# Side-chain swaps in a nanobody against a Streptomyces DUF6415 protein

The nanobody covered a mostly helical surface on its target, a DUF6415 family natural product biosynthesis protein from Streptomyces. Small hydrophobic side chains lay there among charged and polar ones, bordered by a loop and the C-terminal tail. All structures and effects described here were predicted, and none came from measurement.

Target sequence: MSDTREMASGTAPLDLATMREAVDRLLDPDAVPDALPPVREELVTLTLQIRGHLQLILSELEQSIGRLQPGSVCRYTLRQCLWEAHSRLEAQPSSRYGGEVGHARRLARVLRALCEHYEQMAQPPS

Starting nanobody: QVQLVESGGGLVQAGGSLRLSCAASGSISRIFLMGWYRQAPGKQRDFLAVILSDGTAYYADSVKGRFTISRDNAKNTAYLQMNSLKVEDTAVYYCAAVDGRGRGEDYWGQGTQVTVSS

This is the structural model for those sequences.
Amino acid sequence: MSDTREMASGTAPLDLATMREAVDRLLDPDAVPDALPPVREELVTLTLQIRGHLQLILSELEQSIGRLQPGSVCRYTLRQCLWEAHSRLEAQPSSRYGGEVGHARRLARVLRALCEHYEQMAQPPS
Amino acid sequence: QVQLVESGGGLVQAGGSLRLSCAASGSISRIFLMGWYRQAPGKQRDFLAVILSDGTAYYADSVKGRFTISRDNAKNTAYLQMNSLKVEDTAVYYCAAVDGRGRGEDYWGQGTQVTVSS
């Protein structure tokens, strides 16, 4: 029996809680600077998760940035954050473990910033 | 509703340093962004740096490596540490903030003069 479900149109709201959980695993504020980095297998998984989250949130924010007032601090800042996110996604880390940790943490920091922008843009006007 | 007051400007020799402060007051629920811009005579206001509540910061290429933005969320205050100052850094420096509620409109300070002599 074939499954002919119709794909939902439009975009479901992003699950920022899940995104932030992945971010926190790499950037745990309780363990900076003594934090032990994840073991290599976990690091690979977290990096793939964060890259996937970045692709989703970039797609949403790039579609939405035009709603921000031209010349506003918010719009300019978001544009810089989007540019940095693309730069970090394109970067090639060192193959050594420490280089991979640094790369994952840089991705996590930009994802954290994009989550802030997404949340700000989702708020209704006051 | 939100008032921003800059301080720390003044006259400094090229190669020197200054630290600017911007204190936010008024009806503050949450400040999403704090940032610094500058405007030289006859020019448009230029972006310098911005910092989010989580400490994430972005810089204009012209000041990257020389300027550092930071913020103290408990005091609703942002700082701009400016090192290796050049004559071309001479401008009025403006603090900006974006309220975390409403439409995200910009708030601006009155500006503080920074003059770098050769």

Residues are numbered sequentially along each chain, without an antibody numbering scheme. The starting nanobody was the first running best.

## 1. Phe32Thr

With Phe32Thr in place, the binder was predicted to fall far below the running best. In CDR1, Phe32 had rested against target Cys74, Glu116, His117 and Gln120. Threonine was probably too short to cover that patch, and the variant had no reliable pose.

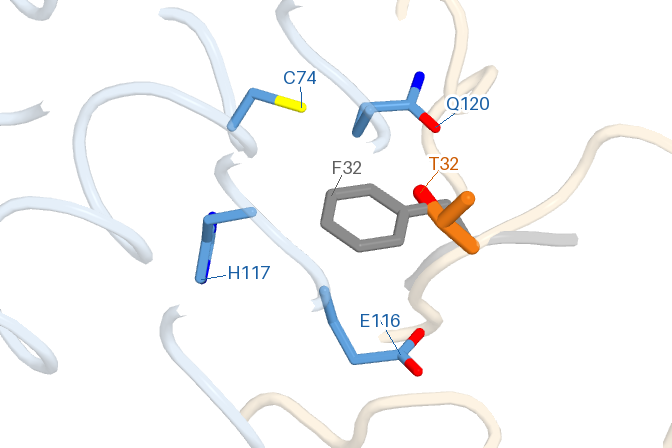
Phe32Thr on the earlier pose, with the old side chain gray, the new one orange, and target Cys74, Glu116, His117 and Gln120 blue. Throughout, dashed lines are the polar contacts of just the one model drawn; the text goes by what most predictions agree on, which may be fewer bonds.

## 2. Gly104Asp

Placed in the running best, Gly104Asp seemed highly unfavorable to predicted binding. This CDR3 glycine had only grazed target Gln120, yet the variant could not be positioned with confidence. So slight a contact did not explain the loss.

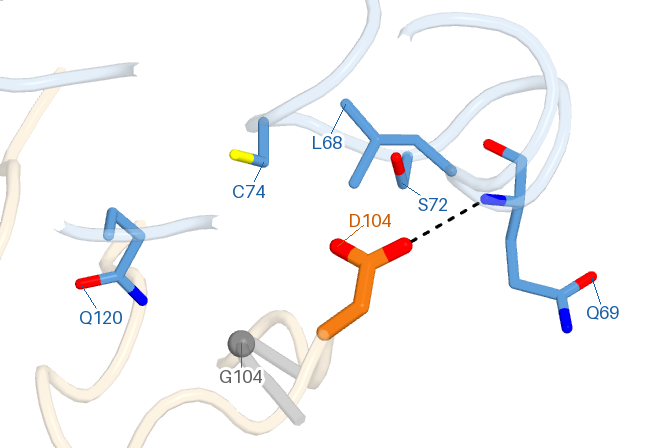
Gly104Asp beside target Leu68, Gln69, Ser72, Cys74 and Gln120.

## 3. Tyr58Lys/Val98Ser/Gly100Leu

Introduced into the binder, Tyr58Lys/Val98Ser/Gly100Leu severely compromised the computed affinity. Binder Tyr58 had lain against target Gln80, Cys81 and Glu84, and binder Val98 against target Val73, while Gly100 had hardly reached the target. No dependable pose remained. Lost nonpolar packing was a plausible cause, but the swaps could not be judged separately.

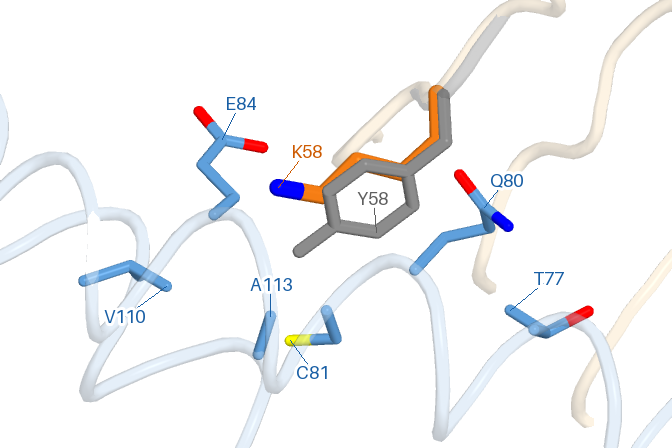
Tyr58Lys on the earlier pose, near target Gln80, Cys81 and Glu84.

## 4. Phe32Gln/Leu33Tyr/Asp106Ser

With Phe32Gln/Leu33Tyr/Asp106Ser, the modelled binder greatly underperformed the running best and found no convincing pose. Besides removing the Phe32 ring, the swaps enlarged Leu33, which had fitted against target Val73, Cys74 and Thr77. They also replaced Asp106, which had hydrogen-bonded to the backbone of target Val73. Any of these changes could have been responsible.

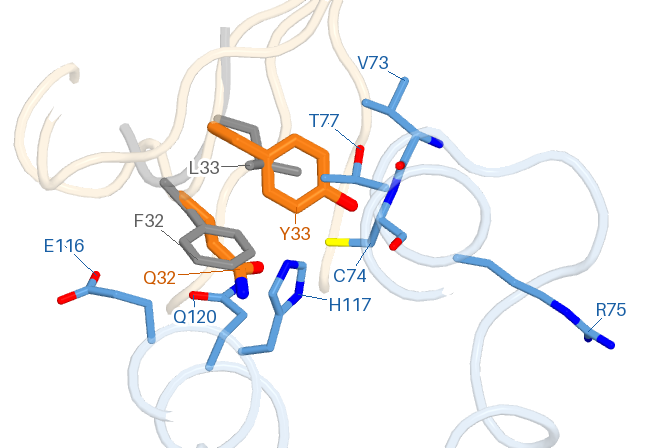
Leu33Tyr and Phe32Gln on the earlier pose, with target Val73, Cys74, Thr77 and His117.

## 5. Asp54Ser/Gly100Ser/Gly104Asp

Asp54Ser/Gly100Ser/Gly104Asp appeared favorable to predicted binding, and this variant became the running best. In CDR2, Asp54 had formed a salt bridge with target Arg112 but sat close to the like charge of target Glu116. Serine stayed against the arginine and hydrogen-bonded to the glutamate, probably relieving repulsion.

In CDR3, Ser100 remained marginal, while Asp104 settled against target Leu68 and Gln69 and hydrogen-bonded to the Gln69 backbone. Elsewhere, CDR1 lost its contacts with target Cys74 and a hydrogen bond to target Gln120. Since Gly104Asp had failed alone, its effect apparently depended on the accompanying swaps.

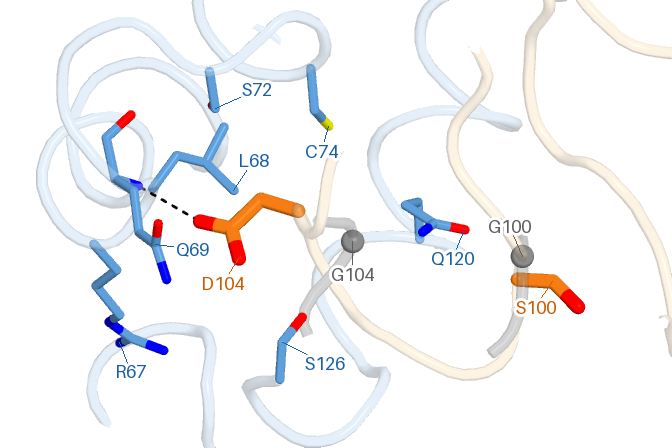
Gly104Asp and Gly100Ser with target Leu68, Gln69 and Gln120.

## 6. Leu52Gly/Arg101Tyr/Arg103Ser

Introducing Leu52Gly/Arg101Tyr/Arg103Ser gave a far lower predicted affinity and left the pose uncertain. Binder Leu52 had covered target Ala113 and Glu116, and binder Arg103 had stretched along target Leu68, Met121, Gln123 and Pro125. Shortening these two probably mattered more than replacing the binder's peripheral Arg101.

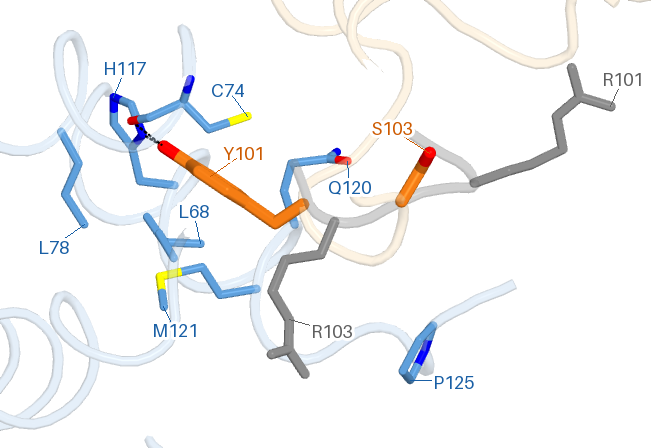
Arg103Ser and Arg101Tyr with target Leu68, Gln120, Met121 and Pro125.

## 7. Val98Leu/Ser100Thr/Asp104Lys

With Val98Leu/Ser100Thr/Asp104Lys in place, the binder was expected to trail the running best by a wide margin. Leucine added bulk where Val98 had met target Val73, threonine altered a marginal contact, and lysine reversed the charge beside target Leu68 and Gln69. Crowding or the charge reversal may have hurt, but there was no trustworthy pose to examine.

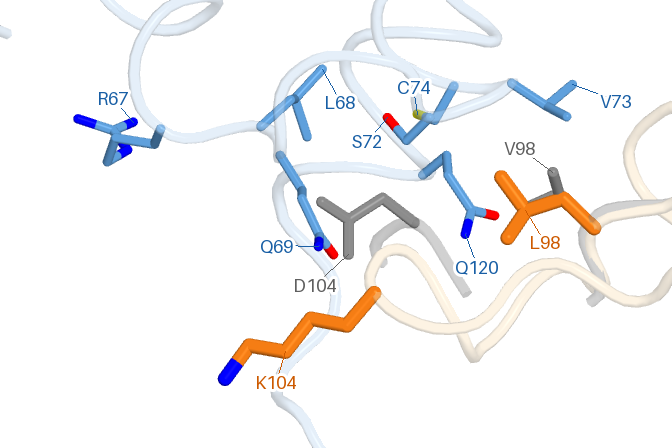
Asp104Lys and Val98Leu near target Arg67, Leu68, Gln69 and Val73.

## 8. Phe32Tyr/Gly102Ser/Asp104Gly

In the running best, Phe32Tyr/Gly102Ser/Asp104Gly seemed unfavorable to modelled binding. Tyr32 kept the ring's contacts, reached target Cys74 and added a hydrogen bond to target His117. However, binder position 102 lost its backbone hydrogen bond to target Gln120, and Gly104 let go of target Leu68 and Gln69. The CDR3 losses likely outweighed anything the tyrosine offered.

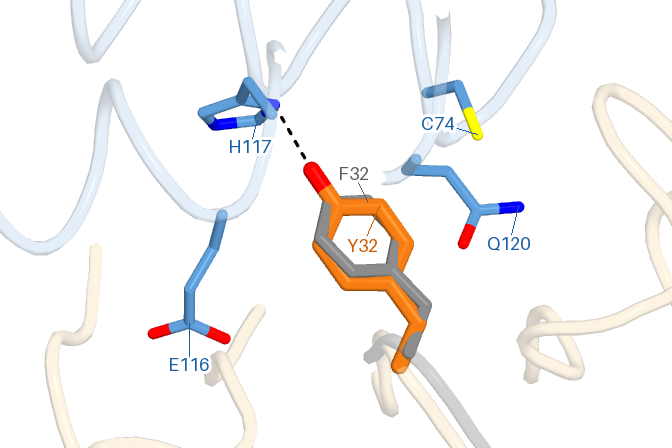
Phe32Tyr among target Cys74, Glu116, His117 and Gln120.

## 9. Phe32Lys/Ser53Gly/Ser54Lys

Introduced together, Phe32Lys/Ser53Gly/Ser54Lys reduced the computed affinity. Lys32 kept only target Gln120 from the ring's contacts, and Gly53 lacked the side-chain hydrogen bond to target Glu116. Lys54 made a salt bridge with target Glu119 but approached the positive target Arg20. The pose shifted, taking binder Leu33 and Tyr37 off target Val73, and the new ion pair apparently could not repay the lost packing.

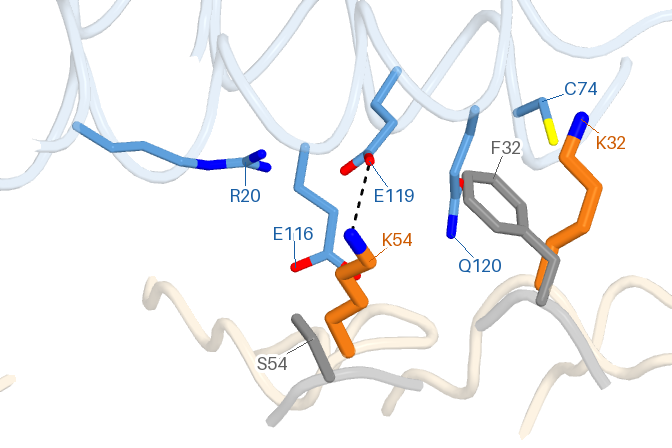
Ser54Lys and Phe32Lys with target Arg20, Glu116, Glu119 and Gln120, the old binder overlaid on the variant's pose.

## 10. Phe32Leu/Ser100Thr/Glu105Arg

Carrying Phe32Leu/Ser100Thr/Glu105Arg, the binder was predicted to perform far worse than the running best, and its placement became unreliable. Leucine may have been a poor substitute for a flat ring against target Glu116, His117 and Gln120. Binder Glu105 had bonded to target Ser126 only through its backbone, and binder Ser100 had made little contact, but neither swap could be ruled out.

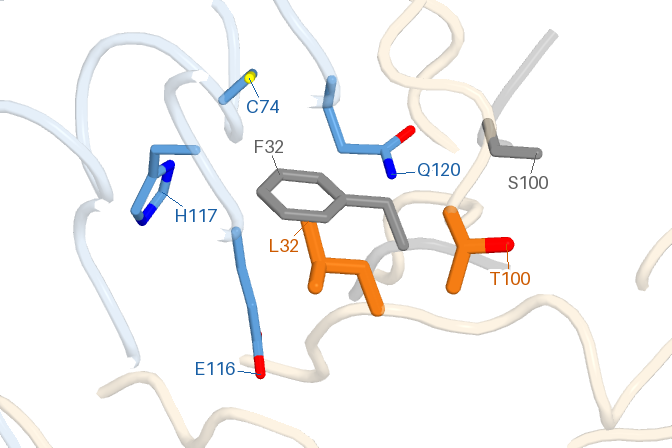
Phe32Leu and Ser100Thr beside target Cys74, Glu116, His117 and Gln120.

## 11. Thr56Asn

Thr56Asn, placed in the running best, seemed favorable to predicted binding and was carried forward. The CDR2 threonine had simply rested on target Ala113. Asparagine kept that contact and added hydrogen bonds to target Arg112 and the backbone of target Arg109. Its amide probably reached partners that the shorter hydroxyl could not. Meanwhile, binder Arg103 moved a hydrogen bond from the backbone of target Met121 to that of target Arg67.

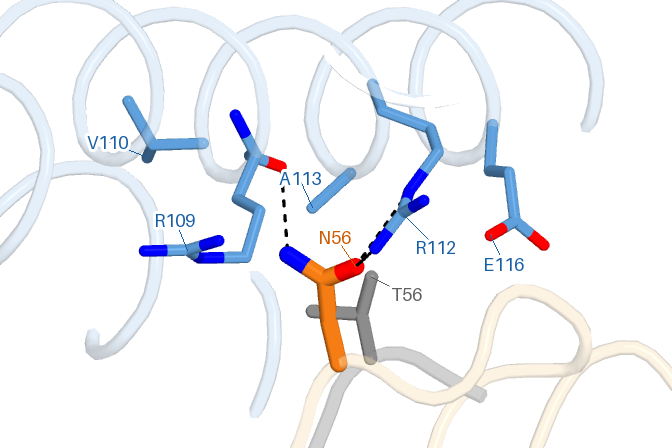
Thr56Asn next to target Arg109, Arg112 and Ala113.

## 12. Arg30Ile/Arg103Lys/Glu105Asp

Once introduced, Arg30Ile/Arg103Lys/Glu105Asp sharply lowered the expected affinity, and no credible pose emerged. Isoleucine could not keep the salt bridge from binder Arg30 to target Glu116. The other swaps preserved charge, but lysine lacked the broad guanidinium group of Arg103, which had lain between target Leu68 and the tail. Either loss could have contributed, as could shortening Glu105 beside target Ser126.

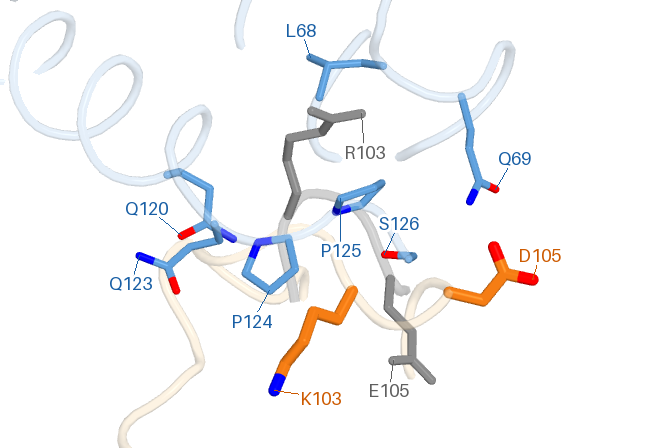
Arg103Lys and Glu105Asp on the earlier pose, with target Leu68, Gln123, Pro125 and Ser126.

## 13. Ser54Val

With Ser54Val in place, the binder was predicted to outperform the running best, which it replaced. Valine gave up serine's hydrogen bonds to target Glu116, instead lying against both Arg112 and Glu116 and bonding to the arginine through its own backbone. Binder Leu52 and Ser53 also loosened from target Glu116, while binder Leu33 regained target Cys74. Covering the nonpolar stems of the two charged side chains was apparently worth more than the lost hydrogen bonds.

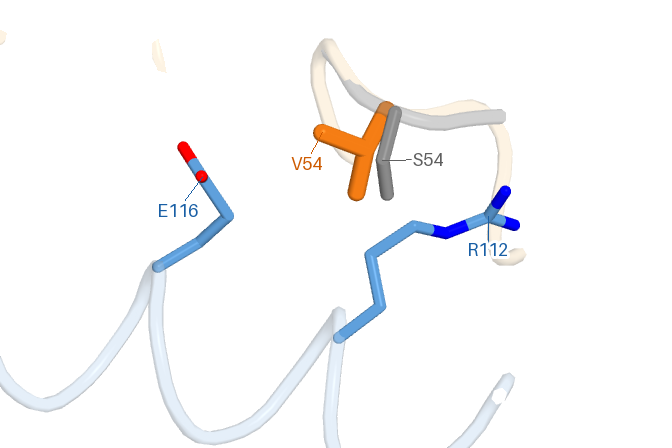
Ser54Val with target Arg112 and Glu116.

## 14. Leu52Ile

Leu52Ile appeared strongly unfavorable to computed binding. Binder Leu52 had sat on target Ala113, and its isomer yielded no reliable pose. Size and hydrophobicity were essentially unchanged, so branching nearer the backbone probably spoiled a close fit or disturbed CDR2.

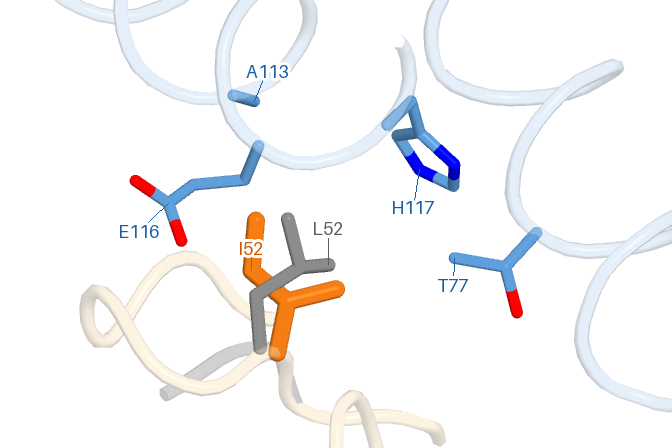
Leu52Ile on the earlier pose, near target Thr77, Ala113, Glu116 and His117.

## 15. Leu52Arg/Ser53Lys/Asp104His

Introduced into the binder, Leu52Arg/Ser53Lys/Asp104His left the predicted affinity badly compromised and the pose unresolved. Arginine put a long, charged side chain where leucine had met target Ala113, and histidine replaced the aspartate bonded to the backbone of target Gln69. Both were plausible causes, whereas binder Ser53 had by then only brushed target Glu116.

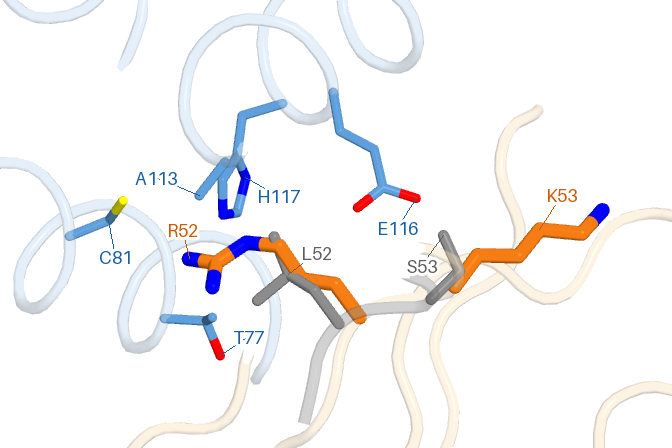
Leu52Arg and Ser53Lys with target Thr77, Cys81, Ala113 and Glu116.

## 16. Asp104Gly

With Asp104Gly alone, the modelled binder fell far short of the running best. Glycine made no lasting contact, forfeiting the packing on target Leu68 and Gln69 and the hydrogen bond to the Gln69 backbone. Binder Arg103 also lost its hold on target Gln120 and Pro125. In this background, the aspartate seemed both to grip the target and to position its neighbor.

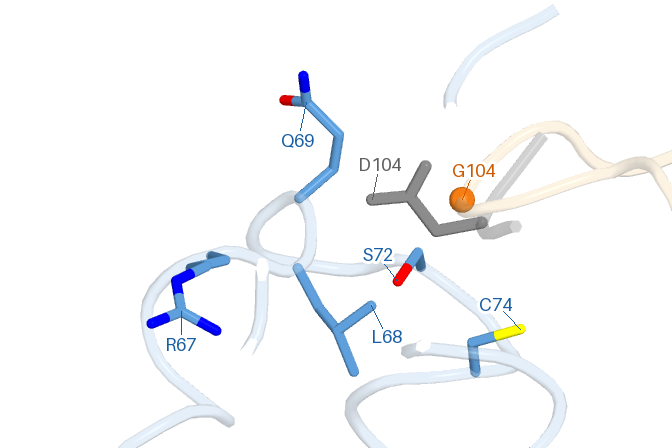
Asp104Gly beside target Arg67, Leu68 and Gln69.

## 17. Gly102Ser

Placed in the running best, Gly102Ser seemed very unfavorable to predicted binding. The glycine had only skimmed target Gln120, Pro124 and Ser126. The variant adopted a different pose, with the Ser102 backbone hydrogen-bonded to target Arg79. Glycine may have allowed a CDR3 shape that serine could not easily adopt, although the same swap had accompanied a smaller loss in variant 8.

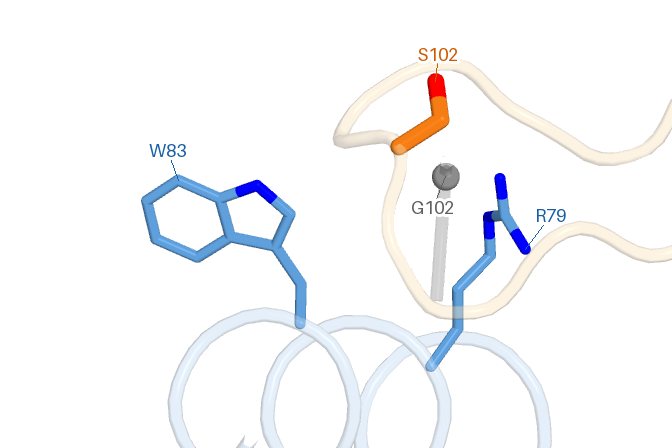
Gly102Ser with target Arg79 and Trp83, the old binder overlaid on the variant's pose.

## The resulting design

Variant 13 was the best overall and was predicted to bind far better than the starting nanobody, from which it differed by Asp54Val/Thr56Asn/Gly100Ser/Gly104Asp.

Final sequence: QVQLVESGGGLVQAGGSLRLSCAASGSISRIFLMGWYRQAPGKQRDFLAVILSVGNAYYADSVKGRFTISRDNAKNTAYLQMNSLKVEDTAVYYCAAVDSRGRDEDYWGQGTQVTVSS

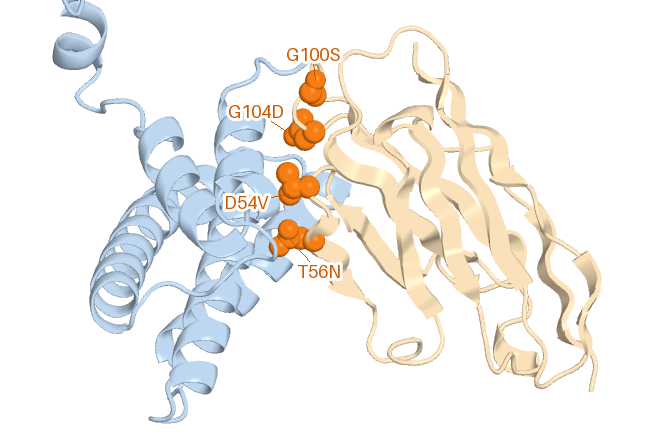
The whole final complex, with the target pale blue, the binder pale orange and the side chains that differ from the start as orange spheres.

## What this target wants from a binder

The predictions favored a closely fitted nonpolar center. Binder Phe32 supplied a ring against target Glu116, His117 and Gln120, and binder Leu52 covered target Ala113. Binder Leu33, Tyr37 and Val98 gathered around target Val73, while binder Tyr58 lay along the same helix. Of these, only positions 32 and 52 were tested singly.

At the edges, the predictions favored a small hydrophobic residue at binder position 54, against target Arg112 and Glu116, and a hydrogen-bonding amide at 56. In CDR3 they favored glycine at 102, arginine at 103 along the target's tail, and aspartates at 104 and 106 bonded to the target backbone. Asp104 helped only alongside other changes, and support for Arg103 and Asp106 came from combined swaps.

The predictions argued against removing the ring at binder position 32, reshaping Leu52, placing either charge at 54, or treating a CDR3 glycine as free to change because it made little contact.